User: A phenylalanine on a target loop, surrounded by binder side chains, is the most distinctive residue of this site. The target is the translation elongation factor EF1B beta/delta subunit guanine nucleotide exchange domain-containing protein from Candidatus Naiadarchaeales, and the design is a 74-residue minibinder.

Target sequence: MGKVVLIYSIKPESQETSLNEVAAQLKKMPYFTNLEIKPFMFGMNQILVTFMIEDKVQATGIETIENGIEKIPGVGSVTQEAMTLL

Starting binder: SSKKEKLEAARKDFIKEVVAALKKSGATSEEEIQKIFRRVLSEVMAKYGIPNIADFLNHFTENDYKTVLDLVRQ

Computed backbone of the complex, before any changes:
């Protein structure tokens, strides 16, 4: 029954960071569902990325997701925006 | 000064500098306004030695952003 939907906000490290390239790496990650590149603030964009994991592996799944995102070149910050049990 | 104090000082300076730049330019198009945002972001980050734009932007609230936009649209 239990699935967990996780939404992260990803902001670039610099104005020169290619969010299209970051998005390409995110799409390769385990548990990836969807993403959107959208305006954030002061002419900068962010990525809102959604992952879905089985509740029974929630702790391991979250660790895998967060560590994987942090390894992508050009990622400046990763913020969990939502965690929703289905 | 601490990283938090540096980011706060930079935030205040950015709001002041971007409002001044927008008023001086008379920019009304979204493209021109966005160019000014990006330029002042770079200048303030360099001035305060801030290497990661995400750290800087995370220090702003939606109220800060709205305030700047409201001042542009007076």

How do they meet?

Advisor: All structures and outcomes here are computed predictions, and none is a measurement. That phenylalanine is target F42, enclosed by binder F14, F37, F60, Y65 and V68. The binder's helix 2 also reaches target Q15, while helix 3 lies against target K11, E13, F40, M44 and S77. This design is the first baseline, meaning the best so far, which each variant modifies and is compared with.

User: Take S42→Y, N52→R and L57→M. Binder S42 hydrogen-bonds to target Q15, N52 to the backbone of target G76, and L57 rests on target F40 and M44. What happens?

Advisor: This is a much poorer predicted binder, with no reliable placement on the target. Larger side chains may disrupt both hydrogen bonds, but the substitutions cannot be judged separately.

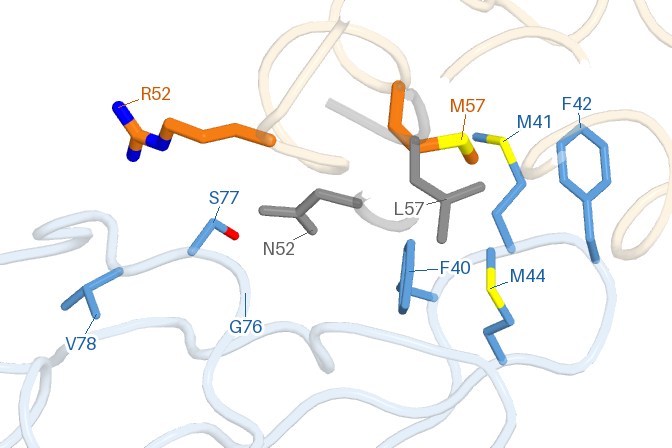
L57→M and N52→R near target F40, M44 and G76, with old side chains gray, new ones orange and target residues blue. Dashes in these pictures mark polar contacts in a single prediction; a bond that most other predictions lack is treated as absent in the text.

User: What about R38→Y, A54→T and L57→Q? R38 lies against target Q15, A54 against target K11, G76 and S77, and L57 against target F40 and M44.

Advisor: They are expected to hurt badly, and the binding pose becomes uncertain. Threonine may crowd alanine's small space, and polar glutamine may suit the hydrophobic patch poorly.

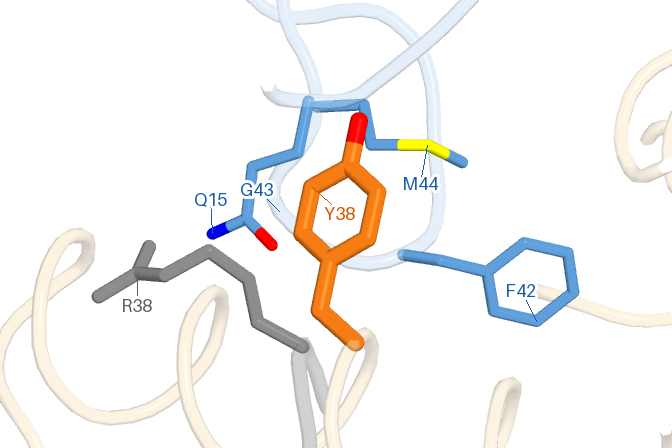
R38→Y beside target Q15, F42, G43 and M44.

User: Consider I53→Y with V68→L. I53, in helix 3, touches target E13, S14, Q15 and M44; V68, in helix 4, touches target F42.

Advisor: The result is a far poorer predicted binder. L68 still meets target F42, and Y53 keeps the backbone hydrogen bond to target E13 but loses target M44. The aromatic ring may fit badly, though L68 could contribute.

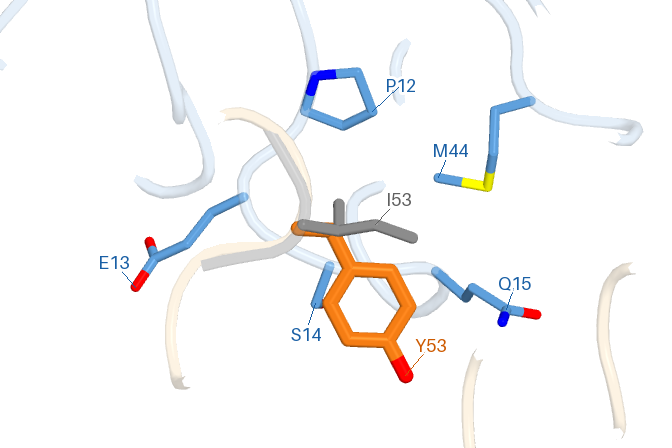
I53→Y with target P12 through Q15 and M44.

User: And S42→N with N58→E? Binder S42 hydrogen-bonds to target Q15, and N58 to target K11 and S77.

Advisor: Predicted binding is about the same, so the baseline stays. Binder N42 preserves the bond to Q15, while E58 has no lasting contact. Binder Q34 and R38 gain contact with target F42, perhaps offsetting the loss.

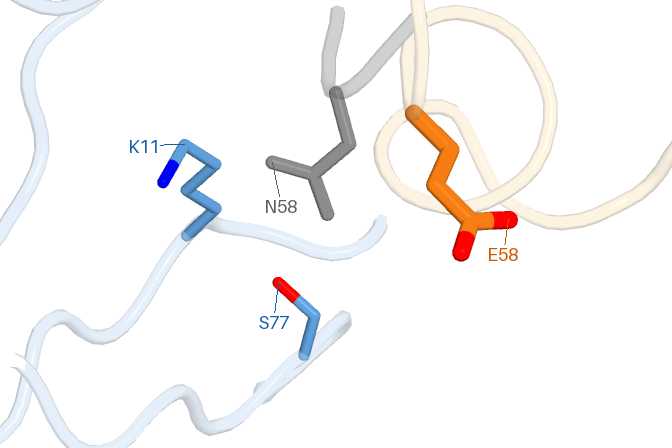
N58→E near target K11 and S77.

User: How do F37→L and R38→K fare? In helix 2, F37 leans on target F42, and R38 touches target Q15 and bonds to it through its own backbone.

Advisor: Together they are expected to hurt greatly. Those contacts all survive, and K38 adds target G43, so the contacts do not explain the drop. Keeping hydrophobicity and charge is apparently not enough.

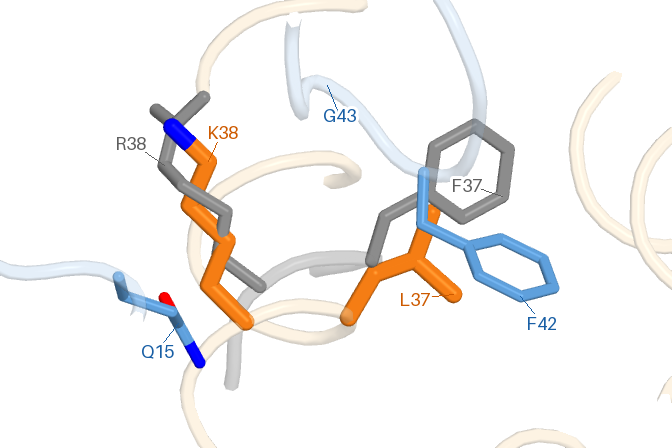
R38→K and F37→L with target Q15, F42 and G43.

User: Suppose I53→Q, A54→Q and V68→Y. I53 lines the target loop from E13 to Q15, A54 sits by target K11, G76 and S77, and V68 meets target F42.

Advisor: That makes a much poorer predicted binder, without a trustworthy pose. Extra bulk at binder positions 54 and 68, or lost hydrophobic character at 53, could be responsible.

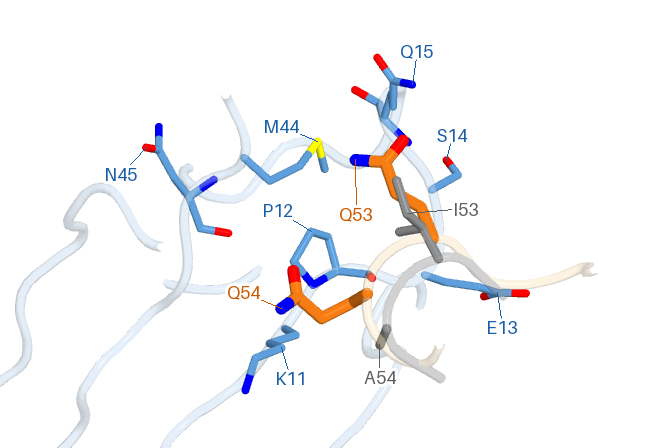
A54→Q and I53→Q, laid onto the baseline's pose, near target K11 through Q15 and M44.

User: What of F37→I and N58→Y? F37 contacts target F42, and N58 hydrogen-bonds to target K11 and S77.

Advisor: Little change is expected, and neither is kept. I37 still touches F42, while Y58 finds no steady partner. Binder Q34 and R38 again pick up F42, which may compensate. An aromatic ring at position 37 seems dispensable here.

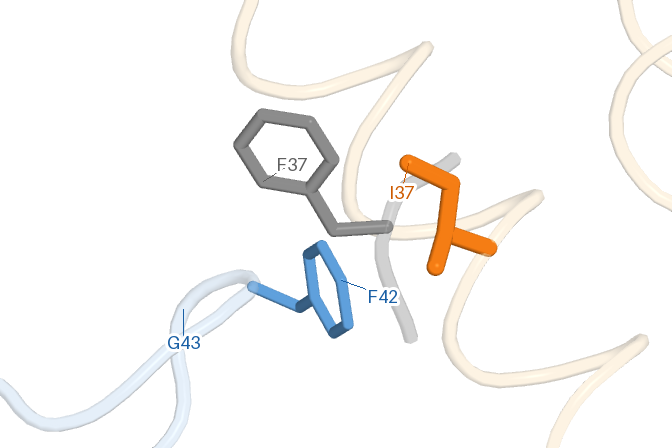
F37→I beside target F42 and G43.

User: Next come F14→R and Y65→F. F14, in helix 1, touches target F42; Y65, in helix 4, covers target M41 and F42.

Advisor: The pair is expected to hurt severely, leaving the binder's position unresolved. A charge in the hydrophobic pocket around F42 is a plausible cause, though losing the tyrosine hydroxyl may also matter.

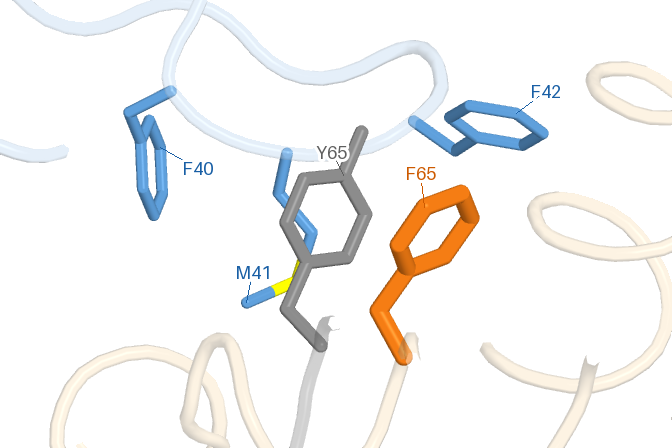
Y65→F near target F40, M41 and F42.

User: How about R38→H and L57→Y? R38 contacts target Q15, and L57 target F40 and M44.

Advisor: This variant is a far poorer predicted binder. H38 retains Q15, and Y57 adds hydrogen bonds to the backbone of target M41 and F42, while binder Y65 loses target M41. Removing arginine or burying a hydroxyl may cost more than the new bonds return.

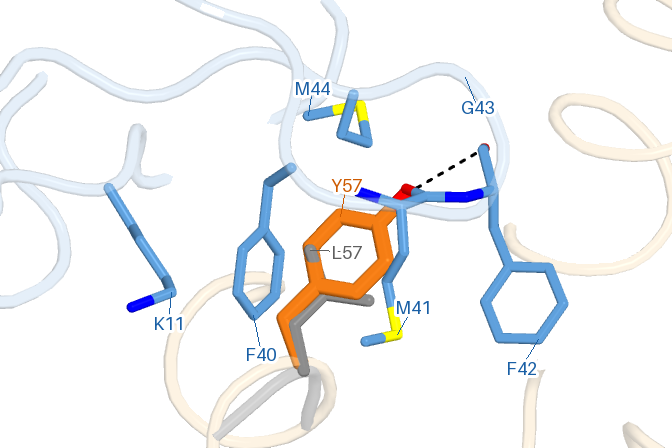
L57→Y with target K11 and F40 through M44.

User: Take V18→A, S42→G and N58→D. V18 has no steady target contact, binder S42 bonds to target Q15, and N58 to target K11 and S77.

Advisor: Predicted binding holds level, and the baseline stands. A18 stays off the interface, binder G42 only grazes Q15, and D58 forms a salt bridge with K11 while bonding to S77. That charge pairing may balance the lost serine bond.

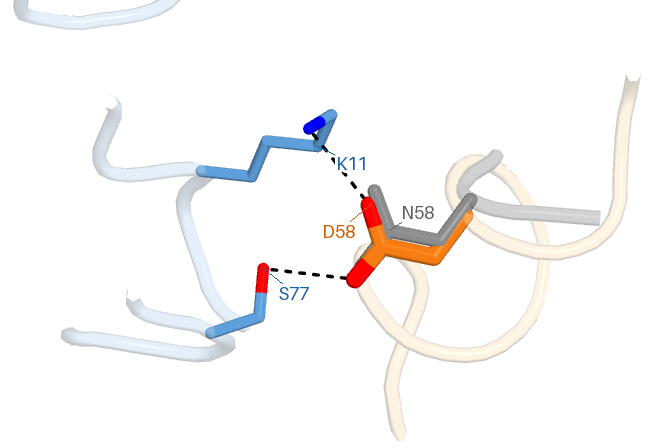
N58→D beside target K11 and S77.

User: And V18→A with K35→E and L57→F? Of the old residues, only L57 steadily touches the target, at F40 and M44.

Advisor: They are expected neither to help nor to hurt, and are not carried forward. A18 and E35 make no steady contact. F57 extends to target K11, M41 and F42, while binder V68 loses F42. The patch seems to accept a larger hydrophobic residue without clear benefit.

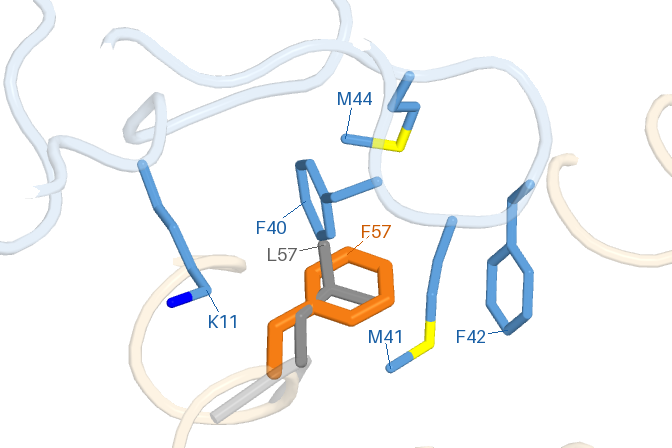
L57→F among target K11, F40, M41, F42 and M44.

User: What does R38→G with N58→D do? R38 lies along target Q15, and N58 bonds to target K11 and S77.

Advisor: It gives a much poorer predicted binder. G38 keeps the backbone bond to Q15 but loses the packing, and binder S42 loses its bond to Q15. D58 again pairs with K11. Since that was tolerated earlier, glycine is the likelier cause, removing a side chain and perhaps loosening helix 2.

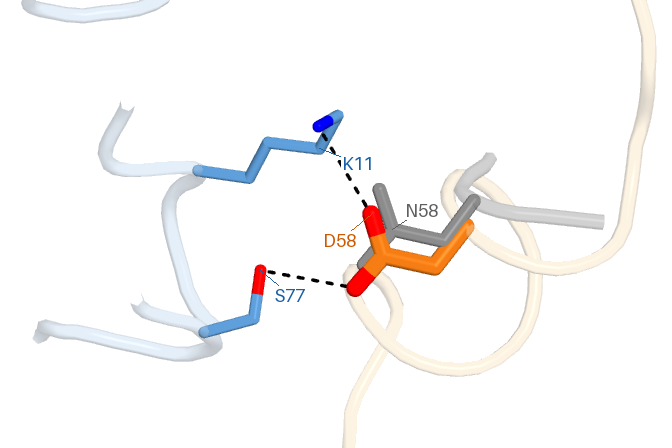
N58→D with target K11 and S77.

User: Consider I53→L, L57→D and Y65→N. I53 touches target E13 through Q15 and M44, L57 target F40 and M44, and Y65 target M41 and F42.

Advisor: These are expected to hurt heavily, and no dependable pose emerges. Aspartate's charge against hydrophobic F40 and M44 is a reasonable suspect, although nothing isolates it.

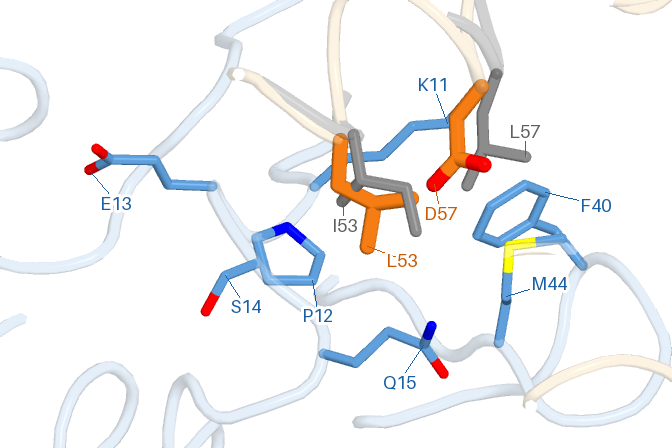
I53→L and L57→D near target K11 through Q15, F40 and M44.

User: What about Q34→N and L41→M in helix 2? Q34 hydrogen-bonds to the backbone of target G43, and binder L41 only brushes target Q15, F42 and M44.

Advisor: This is a better predicted binder and becomes the baseline. Binder M41 now settles against Q15, F42 and M44, N34 rests on F42 and G43, and binder R38 gains target F42 and M44. Flexible methionine probably fills space that leucine leaves open, but either substitution could account for the gain.

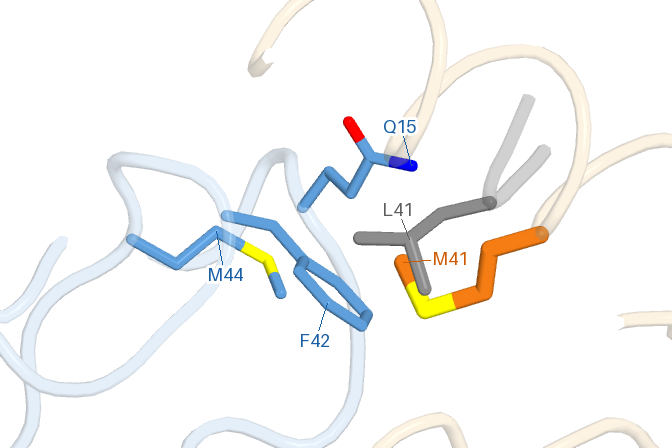
Binder L41→M with target Q15, F42 and M44.

User: On that baseline, take I53→L, F60→L and Y65→E. I53 touches target P12 through Q15, loop residue F60 meets target M41 and F42, and Y65 now just skims F42.

Advisor: The combination is expected to help, and all three enter the baseline. L53 keeps the backbone bond to target E13, and L60 keeps its partners. E65 lies against target F42 and hydrogen-bonds to its backbone. Binder D64 and V68 also gain F42, and A54 gains a backbone bond with target P12, while N34 and R38 release F42. Helices 3 and 4 may seat better, though no single substitution can take the credit.

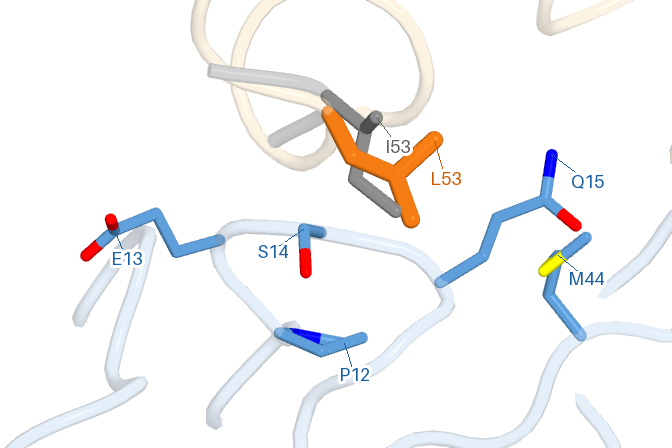
I53→L beside target P12 through Q15 and M44.

User: How do R38→T and T61→I fare? R38 now rests on target Q15 and M44; T61, in a loop, lightly touches target M41 and F42.

Advisor: They yield a far poorer predicted binder. T38 keeps Q15 but loses M44, I61 reaches target F40, and binder D64 and E65 lose F42. The shorter residue at 38, a shift of helix 4, or both may be responsible.

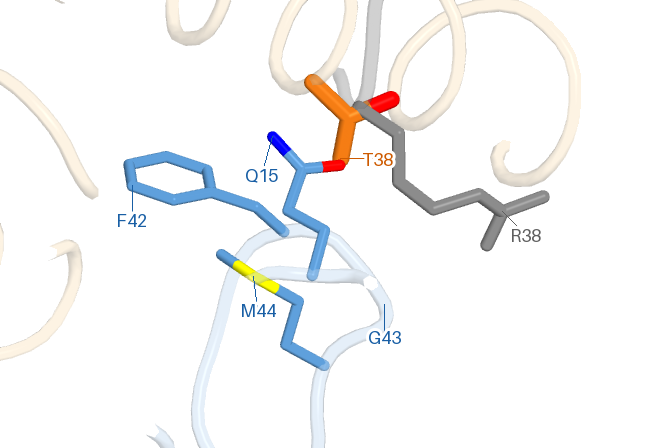
R38→T near target Q15, F42, G43 and M44.

User: And F14→M with S42→H? F14 touches target F42, and binder S42 hydrogen-bonds to target Q15.

Advisor: Predicted binding hardly moves, so the baseline is unchanged. M14 still meets F42, and binder H42 scarcely reaches Q15. Binder L53 gains target M44, while binder M41 and V68 lose F42. Methionine seems to supply enough hydrophobic surface at position 14.

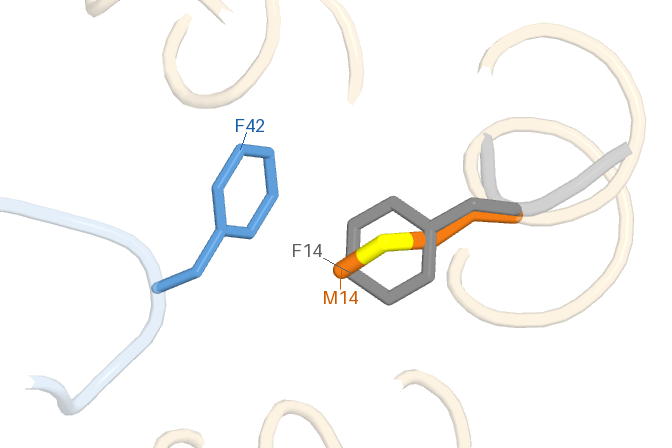
F14→M beside target F42.

User: Which design is best overall?

Advisor: The one carrying Q34→N, L41→M, I53→L, F60→L and Y65→E. It is a better predicted binder than the start, with a confidently modelled interface.

Its sequence: SSKKEKLEAARKDFIKEVVAALKKSGATSEEEINKIFRRVMSEVMAKYGIPNLADFLNHLTENDEKTVLDLVRQ

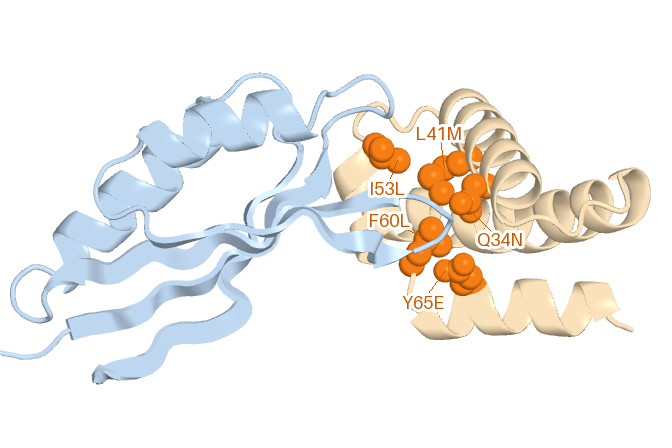
The final complex, with the target pale blue, the binder pale orange and side chains that differ from the start as orange spheres.

User: What does this target want from a binder?

Advisor: The predictions favor a hydrophobic enclosure for target F42, built from binder positions 14, 37, 41, 60 and 68, with E65 bonding to the target backbone. Methionine suits binder position 41, where it also reaches target M44. They favor keeping R38 against target Q15 and M44: every variant replacing it is a far poorer predicted binder, though each has other substitutions too.

In helix 3, they favor leucine or isoleucine at 53, with its backbone bonded to target E13, small alanine at 54, and leucine or phenylalanine at 57. Just before that helix, N52 bonds to the backbone of target G76. Binder positions 42 and 58 appear more forgiving.

Because substitutions always come in groups, the cautions are inferences: avoid charge at binder position 14, polar or charged residues at 57, an aromatic ring at 53 and added bulk at 54. Extra contacts alone do not make a better predicted binder.